Designing a minibinder against an IrrE N-terminal-like domain

The target was an IrrE N-terminal-like domain-containing protein from the Parcubacteria group, or possibly one domain of it.

Target sequence: MEVLTDYVCWFFIKNMRQPDYQMVKETAQKVLNDNYVISPPIDIFDIANSYGFQINELDFGEEYNKVAGFITPKKRVIYINKNDSENRKKFSIAHELGHWLLHKKELETMPEKYAILLRIPLGQTENDPIEKEANCFAANLLVPKDMLDKHKGKDINEIAEIFAVSKDVIGFRMKFEYGN

Starting binder sequence: MIVEKITFEVMIDGDDIEIRITLFEDEDGDHFYLVAVTEENDGPIRTRFFAFDTGDADPLDVLAEVLRRIRESR

Computed backbone of the complex, before any changes:
Amino acid sequence: MEVLTDYVCWFFIKNMRQPDYQMVKETAQKVLNDNYVISPPIDIFDIANSYGFQINELDFGEEYNKVAGFITPKKRVIYINKNDSENRKKFSIAHELGHWLLHKKELETMPEKYAILLRIPLGQTENDPIEKEANCFAANLLVPKDMLDKHKGKDINEIAEIFAVSKDVIGFRMKFEYGN
Amino acid sequence: MIVEKITFEVMIDGDDIEIRITLFEDEDGDHFYLVAVTEENDGPIRTRFFAFDTGDADPLDVLAEVLRRIRESR
């Protein structure tokens, strides 16, 4: 690798957009405030409906088994794979709503990348700041810090039940807020 | 529900590419497409997905758009 090539790679890496987690957290809190949500579990269906979205659950078939959902902003429909667990469906809805609230431009210009949600283990997000923001939004919306703080010290299974989300989401939130 | 499925097999730059186009109808009678693109080369098999909210679009128009996007990503 030549010196000039190394400099150009370094410049692009340095100037790549980073996830704006502060903006994401603030947006999630505003959504909760606007919907008068003060305690878990968070009703993501009601929140999505408040923005005019209808949730439509479909069996996509085996060849699309990795597709968790997708959003159609103009129709105001979020399609969800009916074969997913209820907790996974909630996360999928929150993720897509995050894209609509945070990433309208990206939804319009690259719908094949950001309108479709693939089933990927939380925390193994691609190196894509847009996807990281949507996941962070979903986790912060479904498990708000102020509400999570009230249950510190409880067993992870109990916390997951209180928020009606998967243990993976709780684990992600705990690591994000408390480092462990 | 699934309304129609069409499969195309093409070769692009020496890679075998399978494009599966599936037309769905939702409970409200609205149509949309999901497309699965499977690329087989000397490495791992990779599948990409596309969604088209184009209602009554001809599947050949969907294919043309998918092919355009595949070429842009190379």

All structures and binding effects described here come from computation rather than measurement.

Round 1. With serine in place of the binder's Val35, predicted affinity was neither gained nor lost, and the starting design was kept. Both residues, on the third strand, only grazed the target's Tyr64. Elsewhere, binder Phe49 picked up target Lys66, while binder Arg20 lost a backbone hydrogen bond to Tyr64. A position so marginal to the interface could apparently be either greasy or polar.

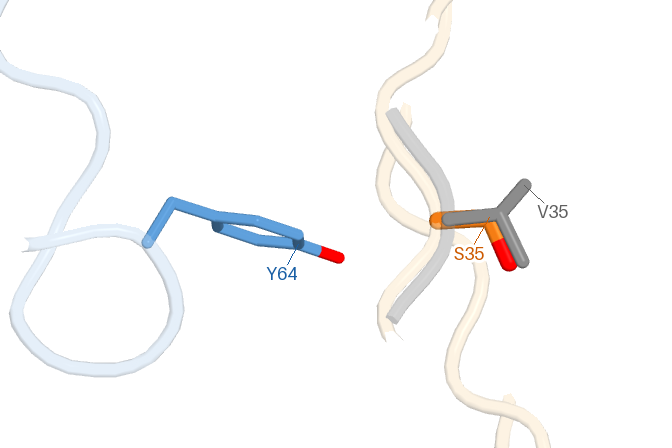
Serine in place of Val35 near target Tyr64, with the old side chain gray, the new one orange and target residues blue, as in all the close-ups. Throughout, dashed lines are the polar contacts of just the one model drawn; the text counts only contacts that most of the models share.

Round 2. Histidine in place of Phe24 made for a far worse predicted binder and was discarded. From the binder's second strand, the phenylalanine had rested against the target's Phe60 and Tyr64. The variant could not be placed reliably on the target, so its contacts were unknown. Histidine is smaller, more polar and costlier to strip of water, which probably made it a poor partner for these aromatic rings.

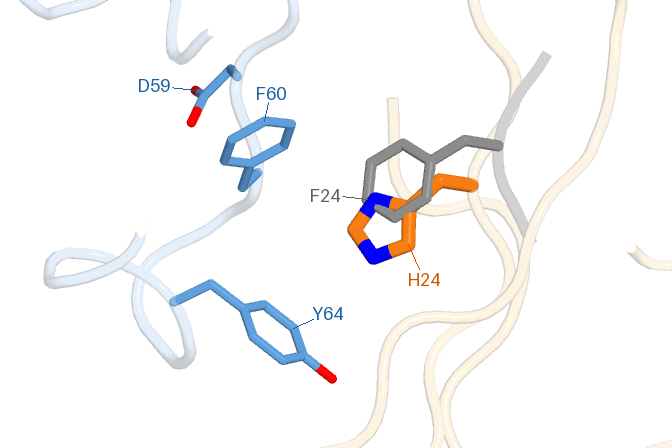
Histidine in place of Phe24, with target Asp59, Phe60 and Tyr64.

Round 3. Applied to the best design so far, glutamine in place of Asp26 disfavored binding in the model and was dropped. The second-strand aspartate had lain against the target's Leu58 and Tyr79 and hydrogen-bonded to the tyrosine. Glutamine merely brushed those residues and target Asn56. The binder shifted, gaining a salt bridge from its Asp30 to target Lys75 but losing the one from its Arg20 to target Glu63. A short carboxylate seemed to meet Tyr79 better than a longer, neutral amide.

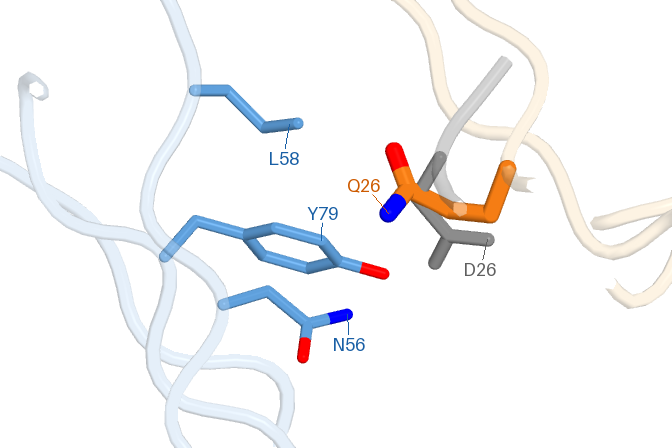
Glutamine in place of Asp26, with target Asn56, Leu58 and Tyr79.

Round 4. In terms of predicted binding, glutamine in place of Arg69 was neither a gain nor a loss, so arginine stayed. Reaching from the binder's helix, it had formed a salt bridge with the target's Glu112. Glutamine still touched that glutamate without the charge pairing, and binder Phe32 gained contact with target Phe60. The bridge may have been worth little, as is common where water competes for both charges.

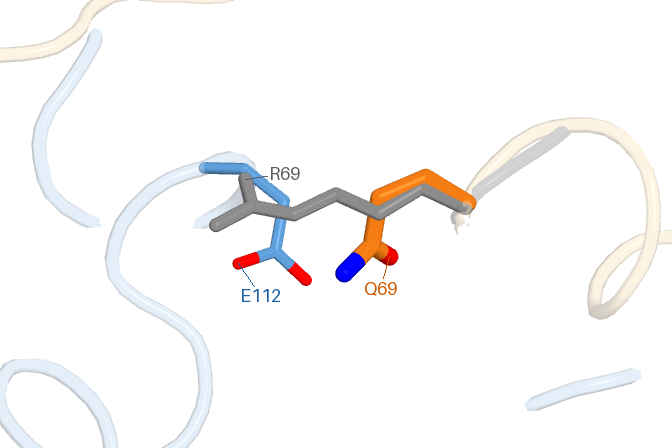
Glutamine in place of Arg69 beside target Glu112, with the old binder laid onto the new pose.

Round 5. The mutant with methionine in place of Ala51 honestly looked like a wash in the prediction, and it was not kept. The alanine, on the binder's fourth strand, had sat against the target's Phe70 and Ile116. Methionine held those contacts and extended to target Thr72. There was evidently room for a longer side chain, although the cost of ordering a flexible one may have canceled the benefit of extra contact.

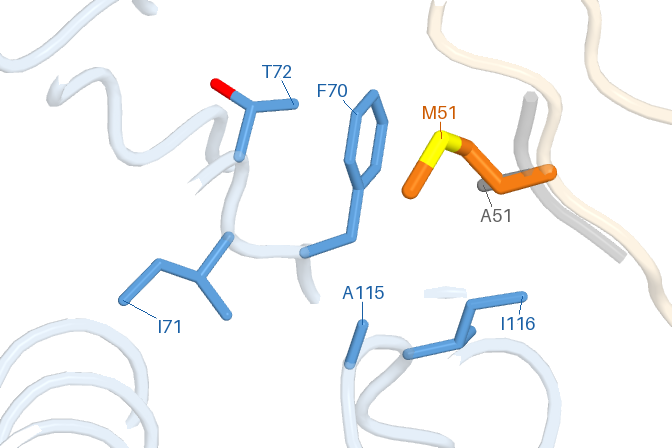
Methionine in place of Ala51, with target residues including Phe70, Thr72 and Ile116.

Round 6. Three swaps came together: tryptophan in place of Leu34, leucine in place of Phe50 and methionine in place of Ala51. As a result, much predicted affinity was lost, and the set was discarded. No dependable model of the complex emerged. Previously, the binder's third-strand Leu34 had nestled among target Phe60, Tyr64 and Phe70, while its fourth-strand Phe50 had touched target Glu112. Methionine had been tolerated alone, so suspicion fell on the other swaps, but this round could not separate them.

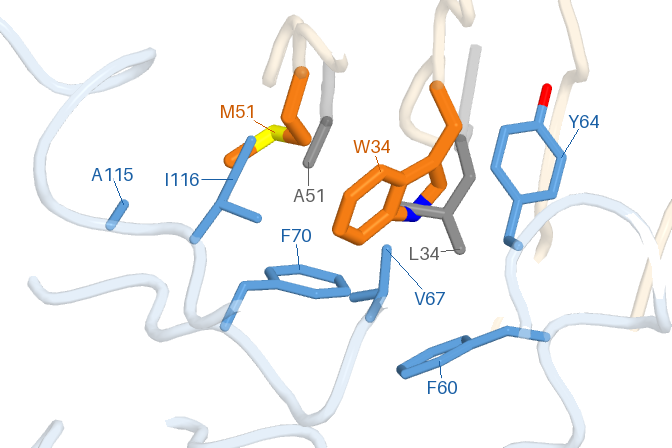
Tryptophan in place of Leu34 and methionine in place of Ala51, with target residues including Phe60, Tyr64, Phe70 and Ile116.

Round 7. Threonine in place of Arg20 made for an essentially unchanged binder in the prediction and was not adopted. The second-strand arginine had leaned on the target's Glu63, formed a salt bridge with it and made a backbone hydrogen bond to target Tyr64. Threonine kept only the backbone bond. Meanwhile binder Lys5 settled against Glu63, binder Phe49 reached target Lys66, and binder Asp53 lost its salt bridge to target Lys75. The arginine's charge appeared dispensable, perhaps because Lys5 also paired with Glu63.

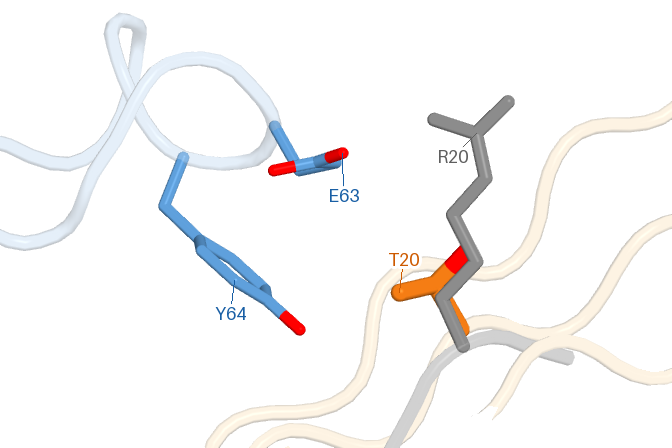
Threonine in place of Arg20, with target Glu63 and Tyr64.

Round 8. Applied alone to the best design so far, tryptophan in place of Leu34 strongly disfavored predicted binding and was rejected. Again the binder found no trustworthy placement, so this swap was sufficient to account for round 6. Leucine had fitted among the target's Phe60, Tyr64 and Phe70, with its backbone hydrogen-bonded to Tyr64. A rigid double ring was probably too bulky for that space, however attractive its aromatic neighbors might seem.

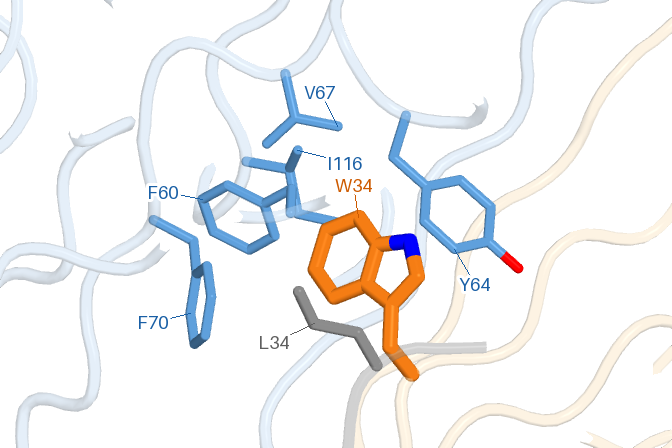
Tryptophan in place of Leu34, with target Phe60, Tyr64, Val67, Phe70 and Ile116.

Round 9. Phenylalanine in place of Ile21, leucine in place of Val35 and serine in place of Asp53 were together a step backward in predicted binding, and none was kept. The binder's strand positions 21 and 35 only skimmed target Tyr64, before and after. Its loop residue Asp53 had touched target Thr72 and Lys75, forming a salt bridge with the lysine, whereas serine offered just a hydrogen bond to Lys75. Binder His31 also lost its backbone bond to that lysine. A weaker hold there was a plausible cause, though the strand swaps could have disturbed the binder's own fold.

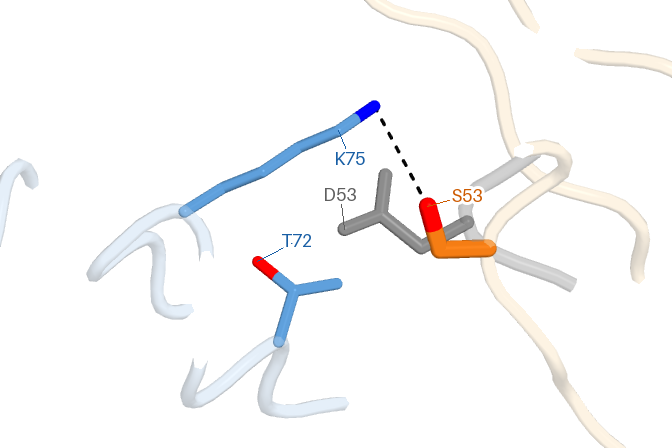
Serine in place of Asp53, with target Thr72 and Lys75.

Round 10. The mutant with leucine in place of Asp28, methionine in place of Phe49 and tyrosine in place of Asp53 looked like a step backward in the model and was set aside. Binder loop position 28 remained peripheral, near target Gln54. On the fourth strand, Phe49 had covered target Tyr64, Val67 and Leu118, but methionine reached only Tyr64. The new tyrosine still touched target Thr72 and Lys75, with a hydrogen bond replacing the salt bridge. As the binder moved, its Phe32 met target Phe60 and its His31 lost the backbone bond to Lys75. No single swap could be blamed from this round alone.

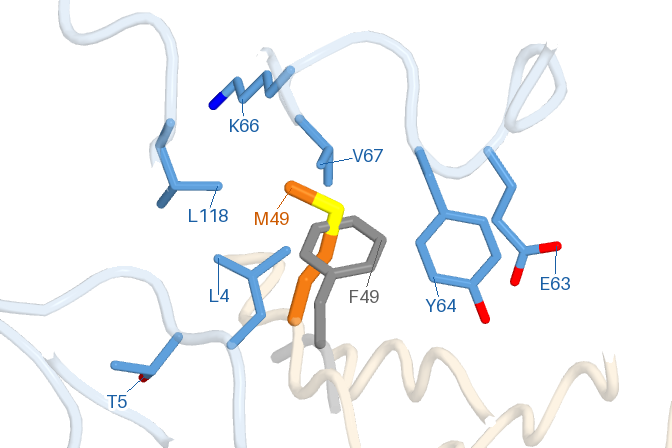
Methionine in place of Phe49, with target residues including Tyr64, Val67 and Leu118.

Round 11. With asparagine in place of Asp30 and lysine in place of Ala36, both on the binder's third strand, predicted affinity was gained. This became the best design so far. Position 30 stayed in only faint contact with target Lys75 and Tyr79. Alanine had touched target Tyr64 alone, while lysine also lay along target Glu63 and formed a salt bridge with it. Binder Phe49 added target Lys66. Lysine's hydrocarbon stem and positive tip suited a ring beside an acid, making it the likelier contributor, but neither swap was tested alone.

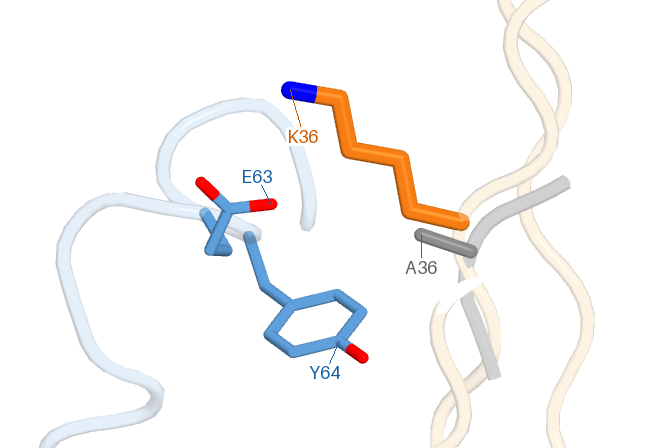
Lysine in place of Ala36, with target Glu63 and Tyr64.

Round 12. Methionine in place of Phe49, now the only swap, made for a worse predicted binder, so phenylalanine stayed. The ring had spanned the target's Tyr64, Lys66, Val67 and Leu118. Methionine retained only Tyr64, and the binder changed position. Being hydrophobic was apparently not enough, since this patch seemed to need a broad, flat side chain. The same loss had probably contributed in round 10.

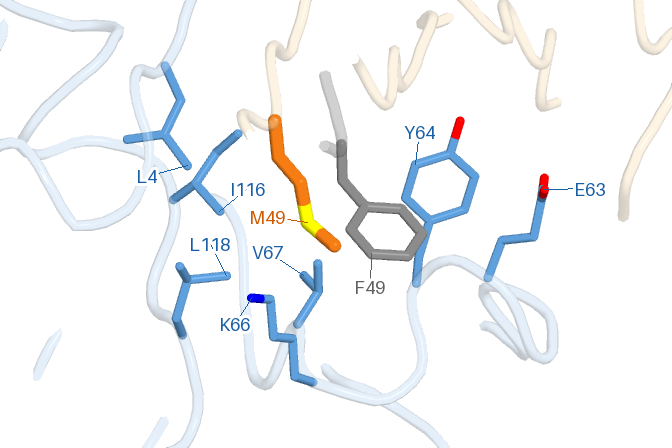
Methionine in place of Phe49, with target residues including Tyr64, Lys66, Val67 and Leu118.

Round 13. Applied to the best design so far, tyrosine in place of Leu34 heavily disfavored binding in the prediction and was dropped. Leucine had been tucked against the target's Phe60 and Tyr64, and its replacement left no credible bound arrangement to inspect. Tyrosine and tryptophan had now fared alike, suggesting a snug site that took a branched aliphatic side chain but not a large ring.

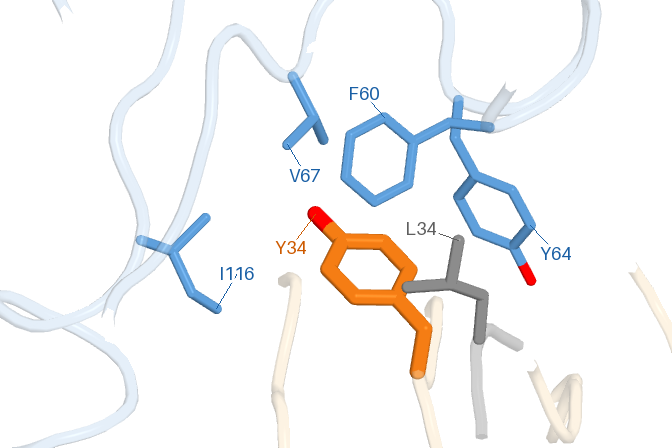
Tyrosine in place of Leu34, with target Phe60, Tyr64, Val67 and Ile116.

Round 14. In terms of predicted binding, isoleucine in place of Arg20 was an improvement over the best design so far and was carried forward. The binder shifted and gave up this position's salt bridge to target Glu63, but isoleucine still lay against that residue and kept the backbone bond to target Tyr64. Binder Lys36 may have made the arginine's charge redundant. Threonine, neutral in an earlier background, had not held the Glu63 contact, so the larger nonpolar side chain might have mattered. The contacts alone did not explain the gain.

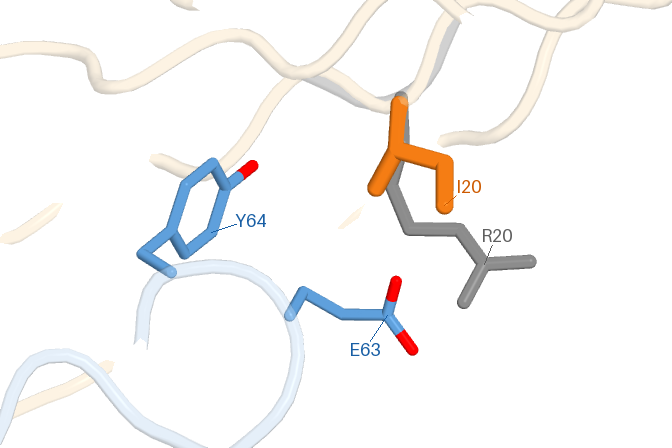
Isoleucine in place of Arg20 near target Glu63 and Tyr64, with the old binder laid onto the new pose.

Round 15. The mutant with glutamine in place of Lys5, serine in place of Val35 and proline in place of Ala51 looked like an improvement in the model, and all three swaps were kept. Binder position 5, on the first strand, and position 35 stayed at the fringe. Proline preserved alanine's contacts with target Phe70 and Ile116 and added target Pro111 and Glu112. The binder resettled, bringing its Phe24 to target Leu58, its Asp26 to target Asn56 and its Phe32 to target Phe60, while its Ile20 lost the backbone bond to target Tyr64. Serine and methionine had each been neutral earlier, at positions 35 and 51 respectively, so proline's compact, rigid ring was an appealing explanation, though it was never isolated.

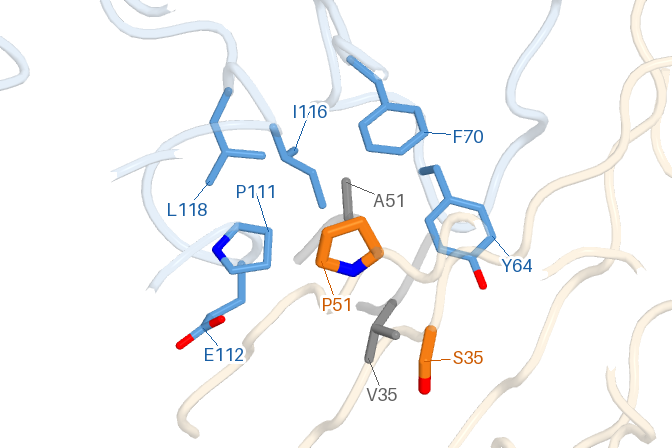
Proline in place of Ala51 and serine in place of Val35, with target residues including Tyr64, Phe70, Pro111, Glu112 and Ile116.

Round 16. With proline in place of Glu27, arginine in place of Asn41 and glutamate in place of Asp61, predicted affinity was neither gained nor lost, and the set was not adopted. In a binder loop, proline pressed against target Asn56, which glutamate had only grazed. However, binder Asp26 lost Asn56 and binder Phe24 lost target Leu58, so contact seemed to be traded rather than added. Binder positions 41, in a loop, and 61, in the helix, never touched the target consistently.

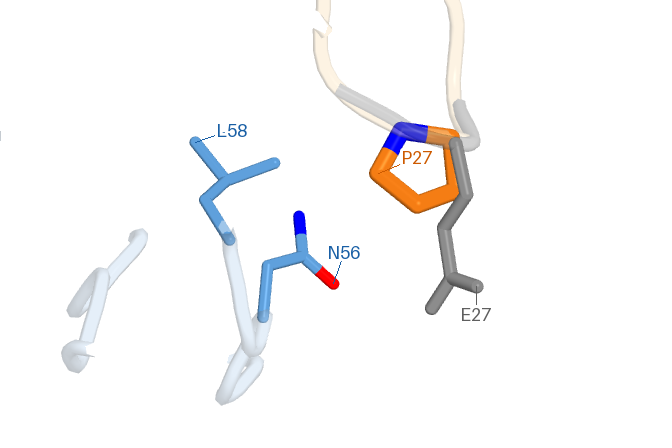
Proline in place of Glu27, with target Asn56 and Leu58.

The best design overall was that of round 15, with a confidently modelled interface and far better predicted binding than the start. It carried Gln5, Ile20, Asn30, Ser35, Lys36 and Pro51.

Final binder sequence: MIVEQITFEVMIDGDDIEIIITLFEDEDGNHFYLSKVTEENDGPIRTRFFPFDTGDADPLDVLAEVLRRIRESR

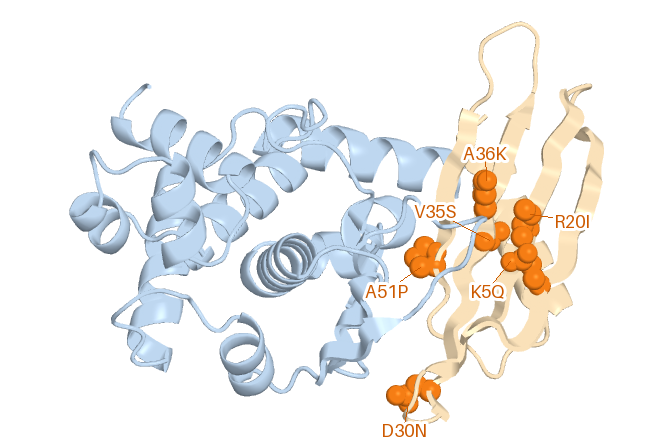
The whole final complex, with the target pale blue, the binder pale orange and the side chains that differ from the start as orange spheres.

For this target, the predictions favored a hydrophobic sheet face laid over its Phe60, Tyr64 and Phe70. The clearest preferences on the binder were phenylalanine at 24, leucine at 34 and phenylalanine at 49, the last extending to target Val67 and Leu118. Binder Phe32 and Thr22, the latter hydrogen-bonded to Tyr64, also belonged to this face but were never varied.

Around that core, the predictions favored a short acid at binder position 26 for target Asn56 and Tyr79, and isoleucine at 20 beside target Glu63. With less certainty, because these changed only alongside other swaps, they favored lysine at 36 to pair with Glu63, proline at 51 against target Phe70 and Ile116, and keeping aspartate at 53 near target Thr72. Positions 35 and 69 tolerated the single swaps tried. The choices to avoid, according to the models, were large aromatic rings at 34, histidine at 24, glutamine at 26 and methionine at 49.